The target is ferredoxin–NADP+ reductase from Ezakiella.

Target sequence: MVAILNKKKLSNDIYEIVIDAPNVSENAKPGQFFMLQATPESERVALSISDWDTEKKTVTFVIMKVGESSGAIVEKNVGEEFYHVCGPLGNPSDLCDMTDEELSNEKVVFLAGGVGAAPVYPQAKFLHDKGFTPTVILAARNESLILYEEKLKSVADVHIATDDGSRGFHGLVTDALQDLVDKGMKFTRAVAIGPMIMMKFAVIKAESLGITSVVSLNPIMLDGTGMCGCCRCKVGGETRYACVDGPEFFGKDVDFDEALRRLRR

Starting nanobody, numbered sequentially along the chain: EVQLVESGGGLVQTGDSLRLSCAASGSNLSNRVMAWFRQAPGKQRELVARVSGGGITAYADFAKVRFTISRDTAKQTVYLQMSSLRPEDTAVYYCAVNFRLKLYWGQGTQVTVSS

All structures and binding outcomes here are computed predictions, not assay results.

Problem: With the starting nanobody as the reference, what does R32T/V33Y/F99Y/L101Y do?

Solution: Predicted binding is greatly reduced. In CDR1, Arg32 forms a salt bridge with target Asp97 and hydrogen bonds with target Asn91 and Pro92, all of which the short, neutral threonine loses. Tyr33 gains a hydrogen bond to target Gly90 but leaves Val244. In CDR3, Tyr99 still rests on target Asp97, and Tyr101 adds hydrogen bonds to target Asp94 and Glu248. These gains apparently cannot offset the losses.

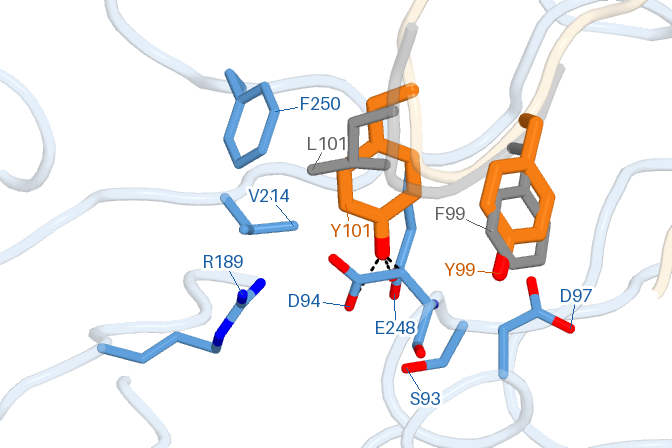
L101Y and F99Y near target Asp94, Asp97 and Glu248, with old side chains gray, new ones orange and target residues blue. Each close-up shows one of several predicted models, with close polar atoms joined by dashes; the discussion ignores those that don't recur across predictions.

Problem: How does V33T/I56T fare?

Solution: It ranks lower. Thr33 keeps the backbone hydrogen bond to target Asn91 but no longer packs against it. In CDR2, Ile56 lies against target Gly87 and Leu89, which Thr56 only grazes. Both swaps put a hydroxyl into a nonpolar side chain, and poorer packing is a plausible cost.

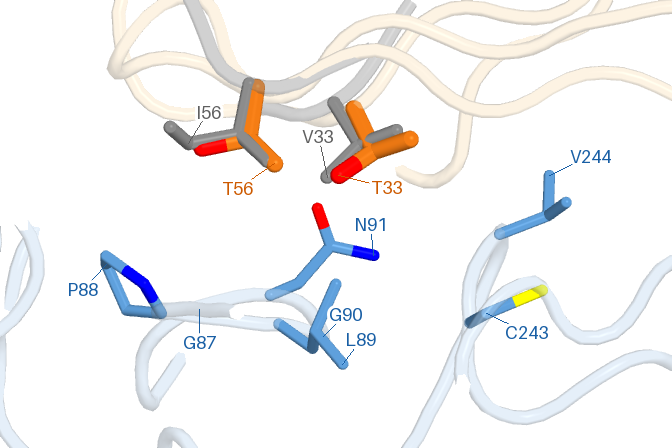
V33T and I56T beside target Gly87, Leu89, Asn91 and Val244.

Problem: What follows from I56E/R100K?

Solution: Predicted binding is essentially unchanged, and the reference stays. Glu56 keeps target Gly87 but loses Leu89. In CDR3, Lys100 preserves the salt bridge to target Glu102 while giving up arginine's contacts with Met98 and the Asp97 backbone. The positive charge may be what matters most there.

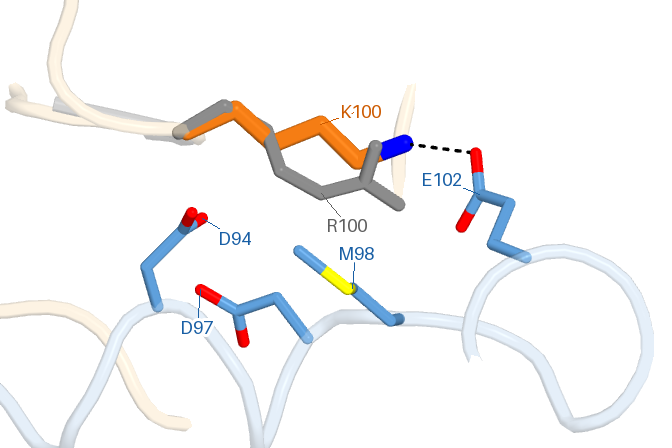
R100K with target Asp97, Met98 and Glu102.

Problem: What is expected of R32P/R50I/S52D/L101D?

Solution: This variant is expected to be a much weaker binder. No reliable complex emerges, so explanations rest on the reference. Proline removes Arg32's polar bonds, and CDR2 swaps alter Arg50, which lies against target Cys243 and Val244, and Ser52. Aspartate replaces a leucine nestled against target Val214, Phe249 and Phe250, and could be repelled by target Asp94 and Glu248.

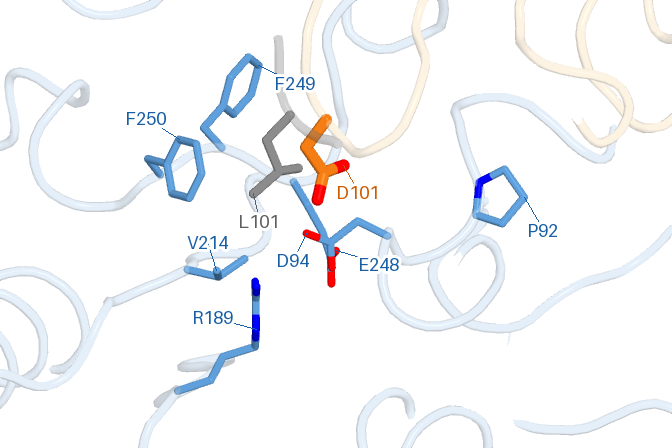
L101D laid onto the reference's pose, among target Asp94, Val214, Glu248, Phe249 and Phe250.

Problem: Where does R32Y/V33P/L101I/L103Y rank?

Solution: It ranks lower than the reference. Tyr32 hydrogen-bonds to target Asp97 but cannot form a salt bridge. Pro33, lacking an amide hydrogen, loses the backbone bond to target Asn91. In CDR3, Ile101 keeps leucine's partners and Tyr103 gains packing on target Arg240 and Asp245. The CDR1 losses may outweigh that gain, though no swap is isolated.

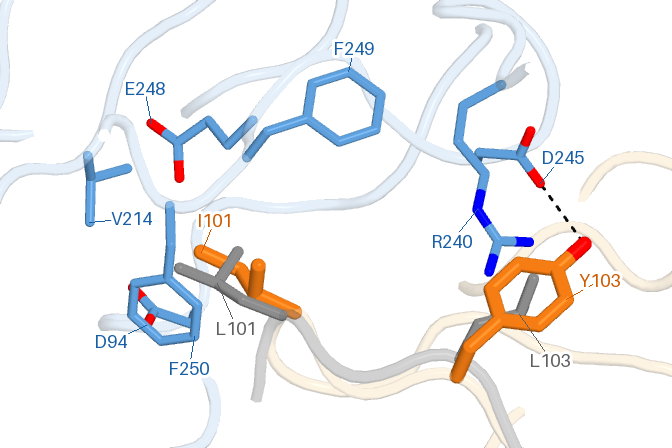
L101I and L103Y near target Val214, Arg240, Asp245 and Phe249.

Problem: What happens with R32S/I56H/R100Y/L101Y?

Solution: The calculation strongly disfavors it and finds no dependable pose. The binder loses the arginines that pair with target Asp97 and Glu102, while rings replace aliphatic side chains at 56 and 101. Stripping positive charge from opposite this acidic stretch is a likely contributor.

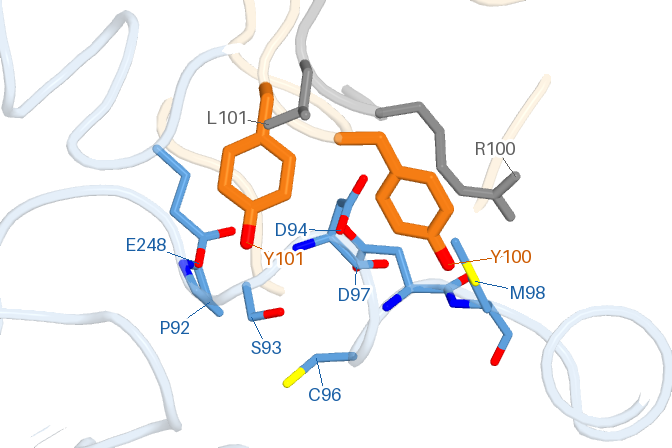
L101Y and R100Y laid onto the reference's pose, near target Asp94, Asp97, Met98 and Glu248.

Problem: How do the conservative swaps R100K/L101I compare?

Solution: They are expected to reduce affinity. Lys100 again keeps only the salt bridge to target Glu102, and Ile101 retains its hydrophobic neighbors but loses target Glu248. Since R100K was tolerated alongside I56E, suspicion falls on isoleucine, whose branching near the backbone may suit this site less well.

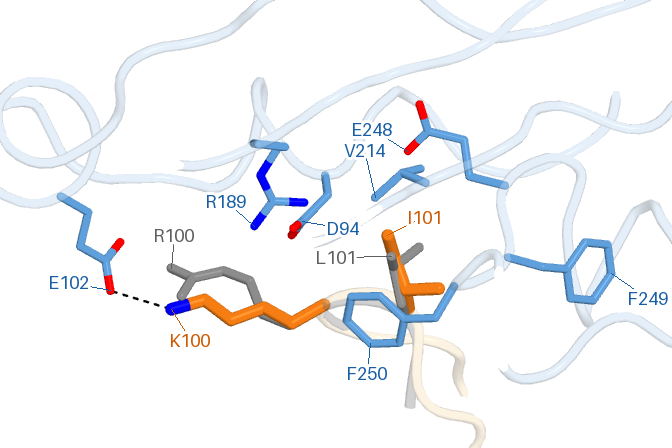
L101I and R100K with target Glu102, Val214, Glu248, Phe249 and Phe250.

Problem: What does G54A/A58G do in CDR2?

Solution: Predicted binding is improved, and this variant becomes the reference. Gly54 hardly reaches target Asn27, whereas alanine's methyl group packs against both Asn27 and Pro88. Gly58 only brushes target Thr225 and Met227, and binder Arg100 gains packing on target Asp97. Filling a small gap at 54 is a reasonable explanation, but the two swaps cannot be separated.

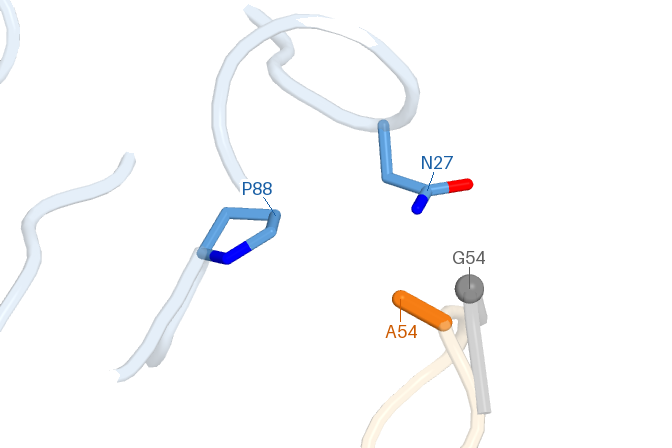
G54A beside target Asn27 and Pro88.

Problem: How does A35W/L101R compare with this reference?

Solution: It ranks far lower, with no trustworthy model of the complex. Binder Ala35 sits at the edge of contact with target Val244, where tryptophan may not fit. Arg101 might seem suited to target Asp94 and Glu248, but it also brings charge to the hydrophobic patch of Val214, Phe249 and Phe250, near target Arg189.

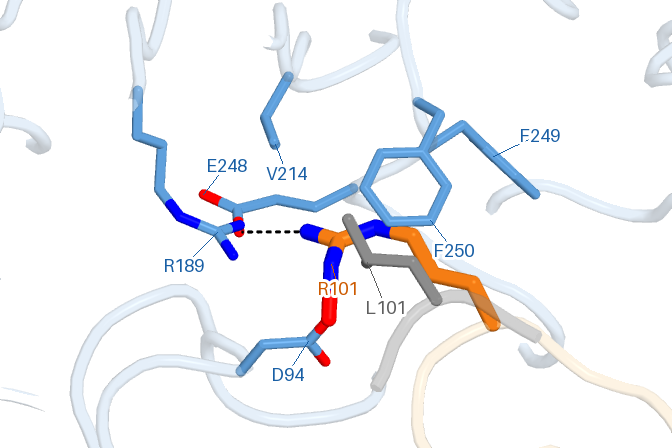
L101R with target Asp94, Arg189, Val214, Glu248, Phe249 and Phe250.

Problem: What comes of V33K/Y59T?

Solution: A much weaker binder is expected, and its pose is uncertain. In the reference, Val33 fits against target Gly90, Asn91 and Val244, which offer lysine no countercharge. Tyr59 in CDR2 only skims target Met227, so V33K is the likelier cause, although Y59T could affect the nanobody's own structure.

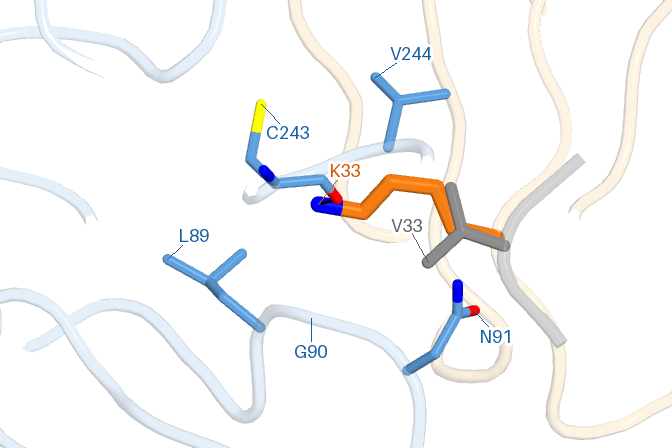
V33K next to target Gly90, Asn91 and Val244.

Problem: What is the effect of N31S/K102R?

Solution: Predicted binding stays about the same, so neither swap is kept. In CDR1, Ser31 retains asparagine's contacts with target Lys29 and Pro92 and adds a hydrogen bond to Asp97, while binder Arg32 loses packing on that aspartate. The two may cancel. Arg102 in CDR3 scarcely reaches target Phe250.

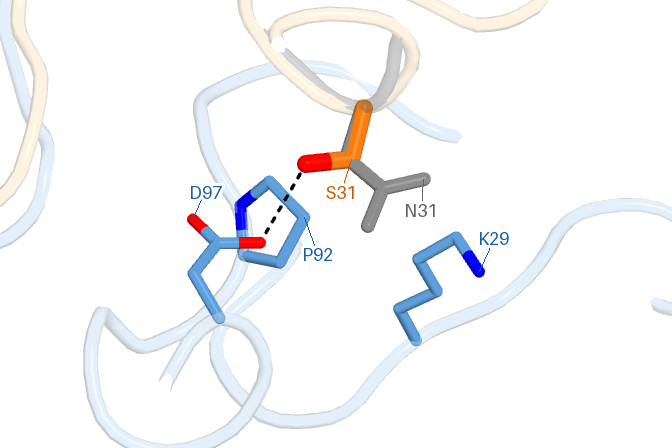
N31S with target Lys29, Pro92 and Asp97.

Problem: How does the calculation treat N31D/V33W?

Solution: It disfavors the pair. Asp31 gains a salt bridge to target Lys29 but leaves Pro92, and Trp33 extends to target Leu89 and hydrogen-bonds to the Gly90 backbone. However, binder Arg32 loses its hydrogen bond to target Asn91, and binder Ala54 loses target Pro88. The bulky ring may gain contacts by displacing its neighbors.

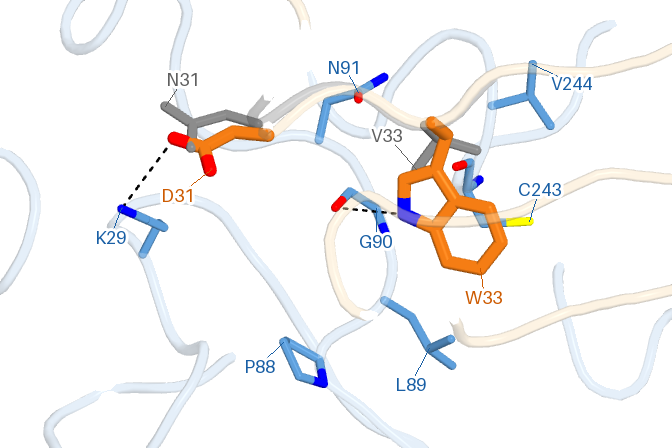
V33W and N31D near target Lys29, Leu89, Gly90 and Asn91.

Problem: What does N31H/G58Q bring?

Solution: Predicted binding is reduced. His31 keeps target Lys29 but loses Pro92, and Gln58 makes only glancing contact with target Cys228 and Cys243. Binder Arg32 and Arg100 also lose packing on target Asp97 and Met98, respectively. The larger side chains may unsettle the fit.

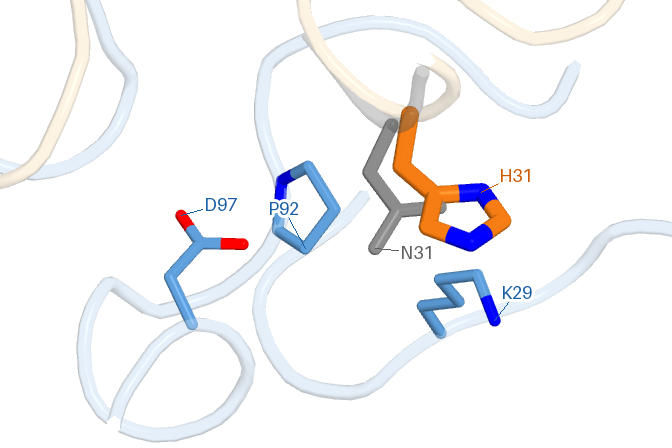
N31H with target Lys29, Pro92 and Asp97.

Problem: What results from S52T/A54S/I56V/F99R?

Solution: These swaps are expected to enhance affinity, and all carry forward into a new reference. Thr52 now packs against target Leu89, as Val56 still does, though Val56 lets go of Gly87. Ser54 keeps target Asn27 but loses Pro88. Arg99 has less contact with target Asp97 than phenylalanine had, yet binder Asn31 gains a hydrogen bond there. Binder Arg100 loses its bond to the Asp97 backbone and gains a salt bridge to target Asp94. Better charge pairing and packing around Leu89 may both contribute.

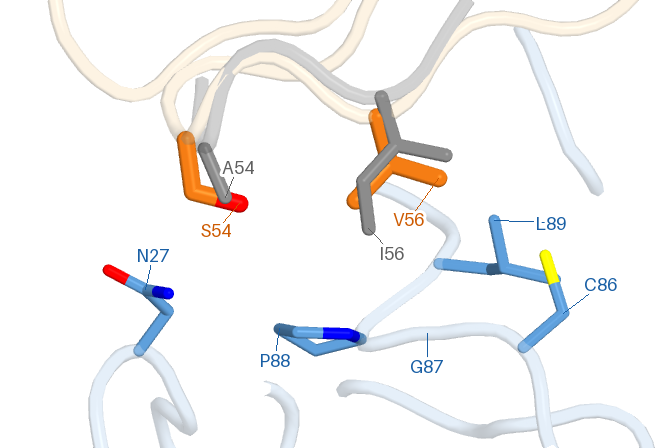
I56V and A54S beside target Asn27, Gly87, Pro88 and Leu89.

Problem: How does T52K/S54Y/N98F/R99L fare?

Solution: It is strongly disfavored, and the calculation yields no convincing pose. In CDR3, phenylalanine cannot reproduce Asn98's side-chain hydrogen bonding at the backbone of target Asp245, and Leu99 removes a positive charge near target Asp97. Lys52 and Tyr54 may crowd target Leu89 and Asn27. Any of these could be responsible.

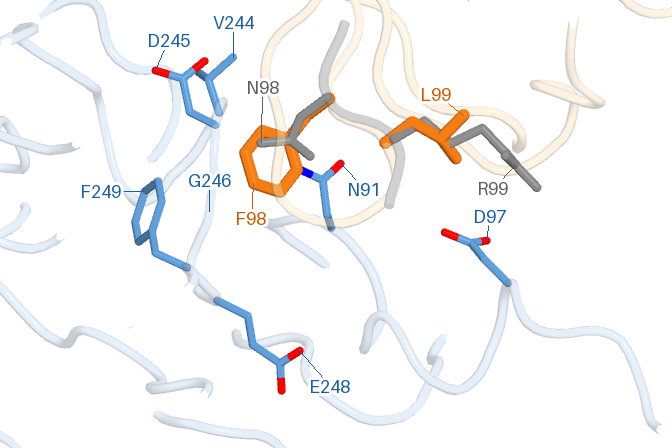
N98F and R99L near target Asp97, Val244 and Asp245.

The best design overall differs from the start by S52T/G54S/I56V/A58G/F99R. It is predicted to bind far better, with a confidently modelled interface.

Final sequence: EVQLVESGGGLVQTGDSLRLSCAASGSNLSNRVMAWFRQAPGKQRELVARVTGSGVTGYADFAKVRFTISRDTAKQTVYLQMSSLRPEDTAVYYCAVNRRLKLYWGQGTQVTVSS

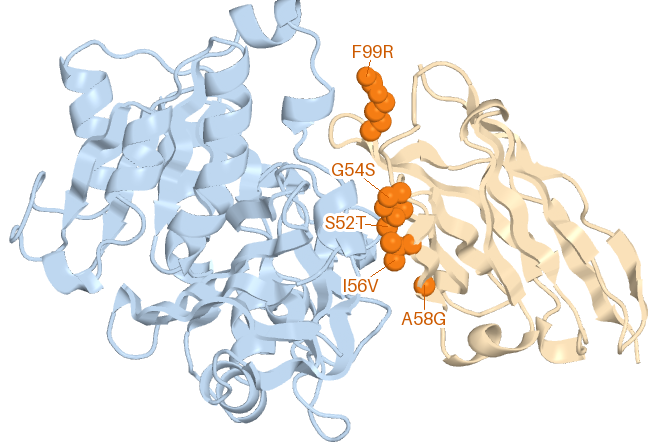
The final complex, with the target pale blue, the binder pale orange and side chains that differ from the start as orange spheres.

The predictions favor positive charge facing the target's acidic stretch: binder Arg32 paired with Asp97, and binder Arg100 with Asp94 and Glu102, despite target Arg189 nearby. They favor compact nonpolar side chains at two sites, binder Val33 against target Gly90, Asn91 and Val244, and binder Leu101 against target Val214, Phe249 and Phe250. Every variant altering 32, 33 or 101 ranks lower, though always with other swaps present.

In CDR2, the calculation prefers small side chains, with Thr52 and Val56 on target Leu89, Ser54 on target Asn27, and glycine at 58. Binder Asn31 and Asn98 supply hydrogen bonds to target Asp97 and Asp245, while framework Phe37 and Leu47, never varied, cover target Tyr241 and Val244.

The predictions argue against removing the charge at 32, placing charges or rings at 33 or 101, and putting bulky residues at 35, 52, 54 or 98. Extra contacts are no guarantee of better predicted binding, especially when neighboring residues lose theirs.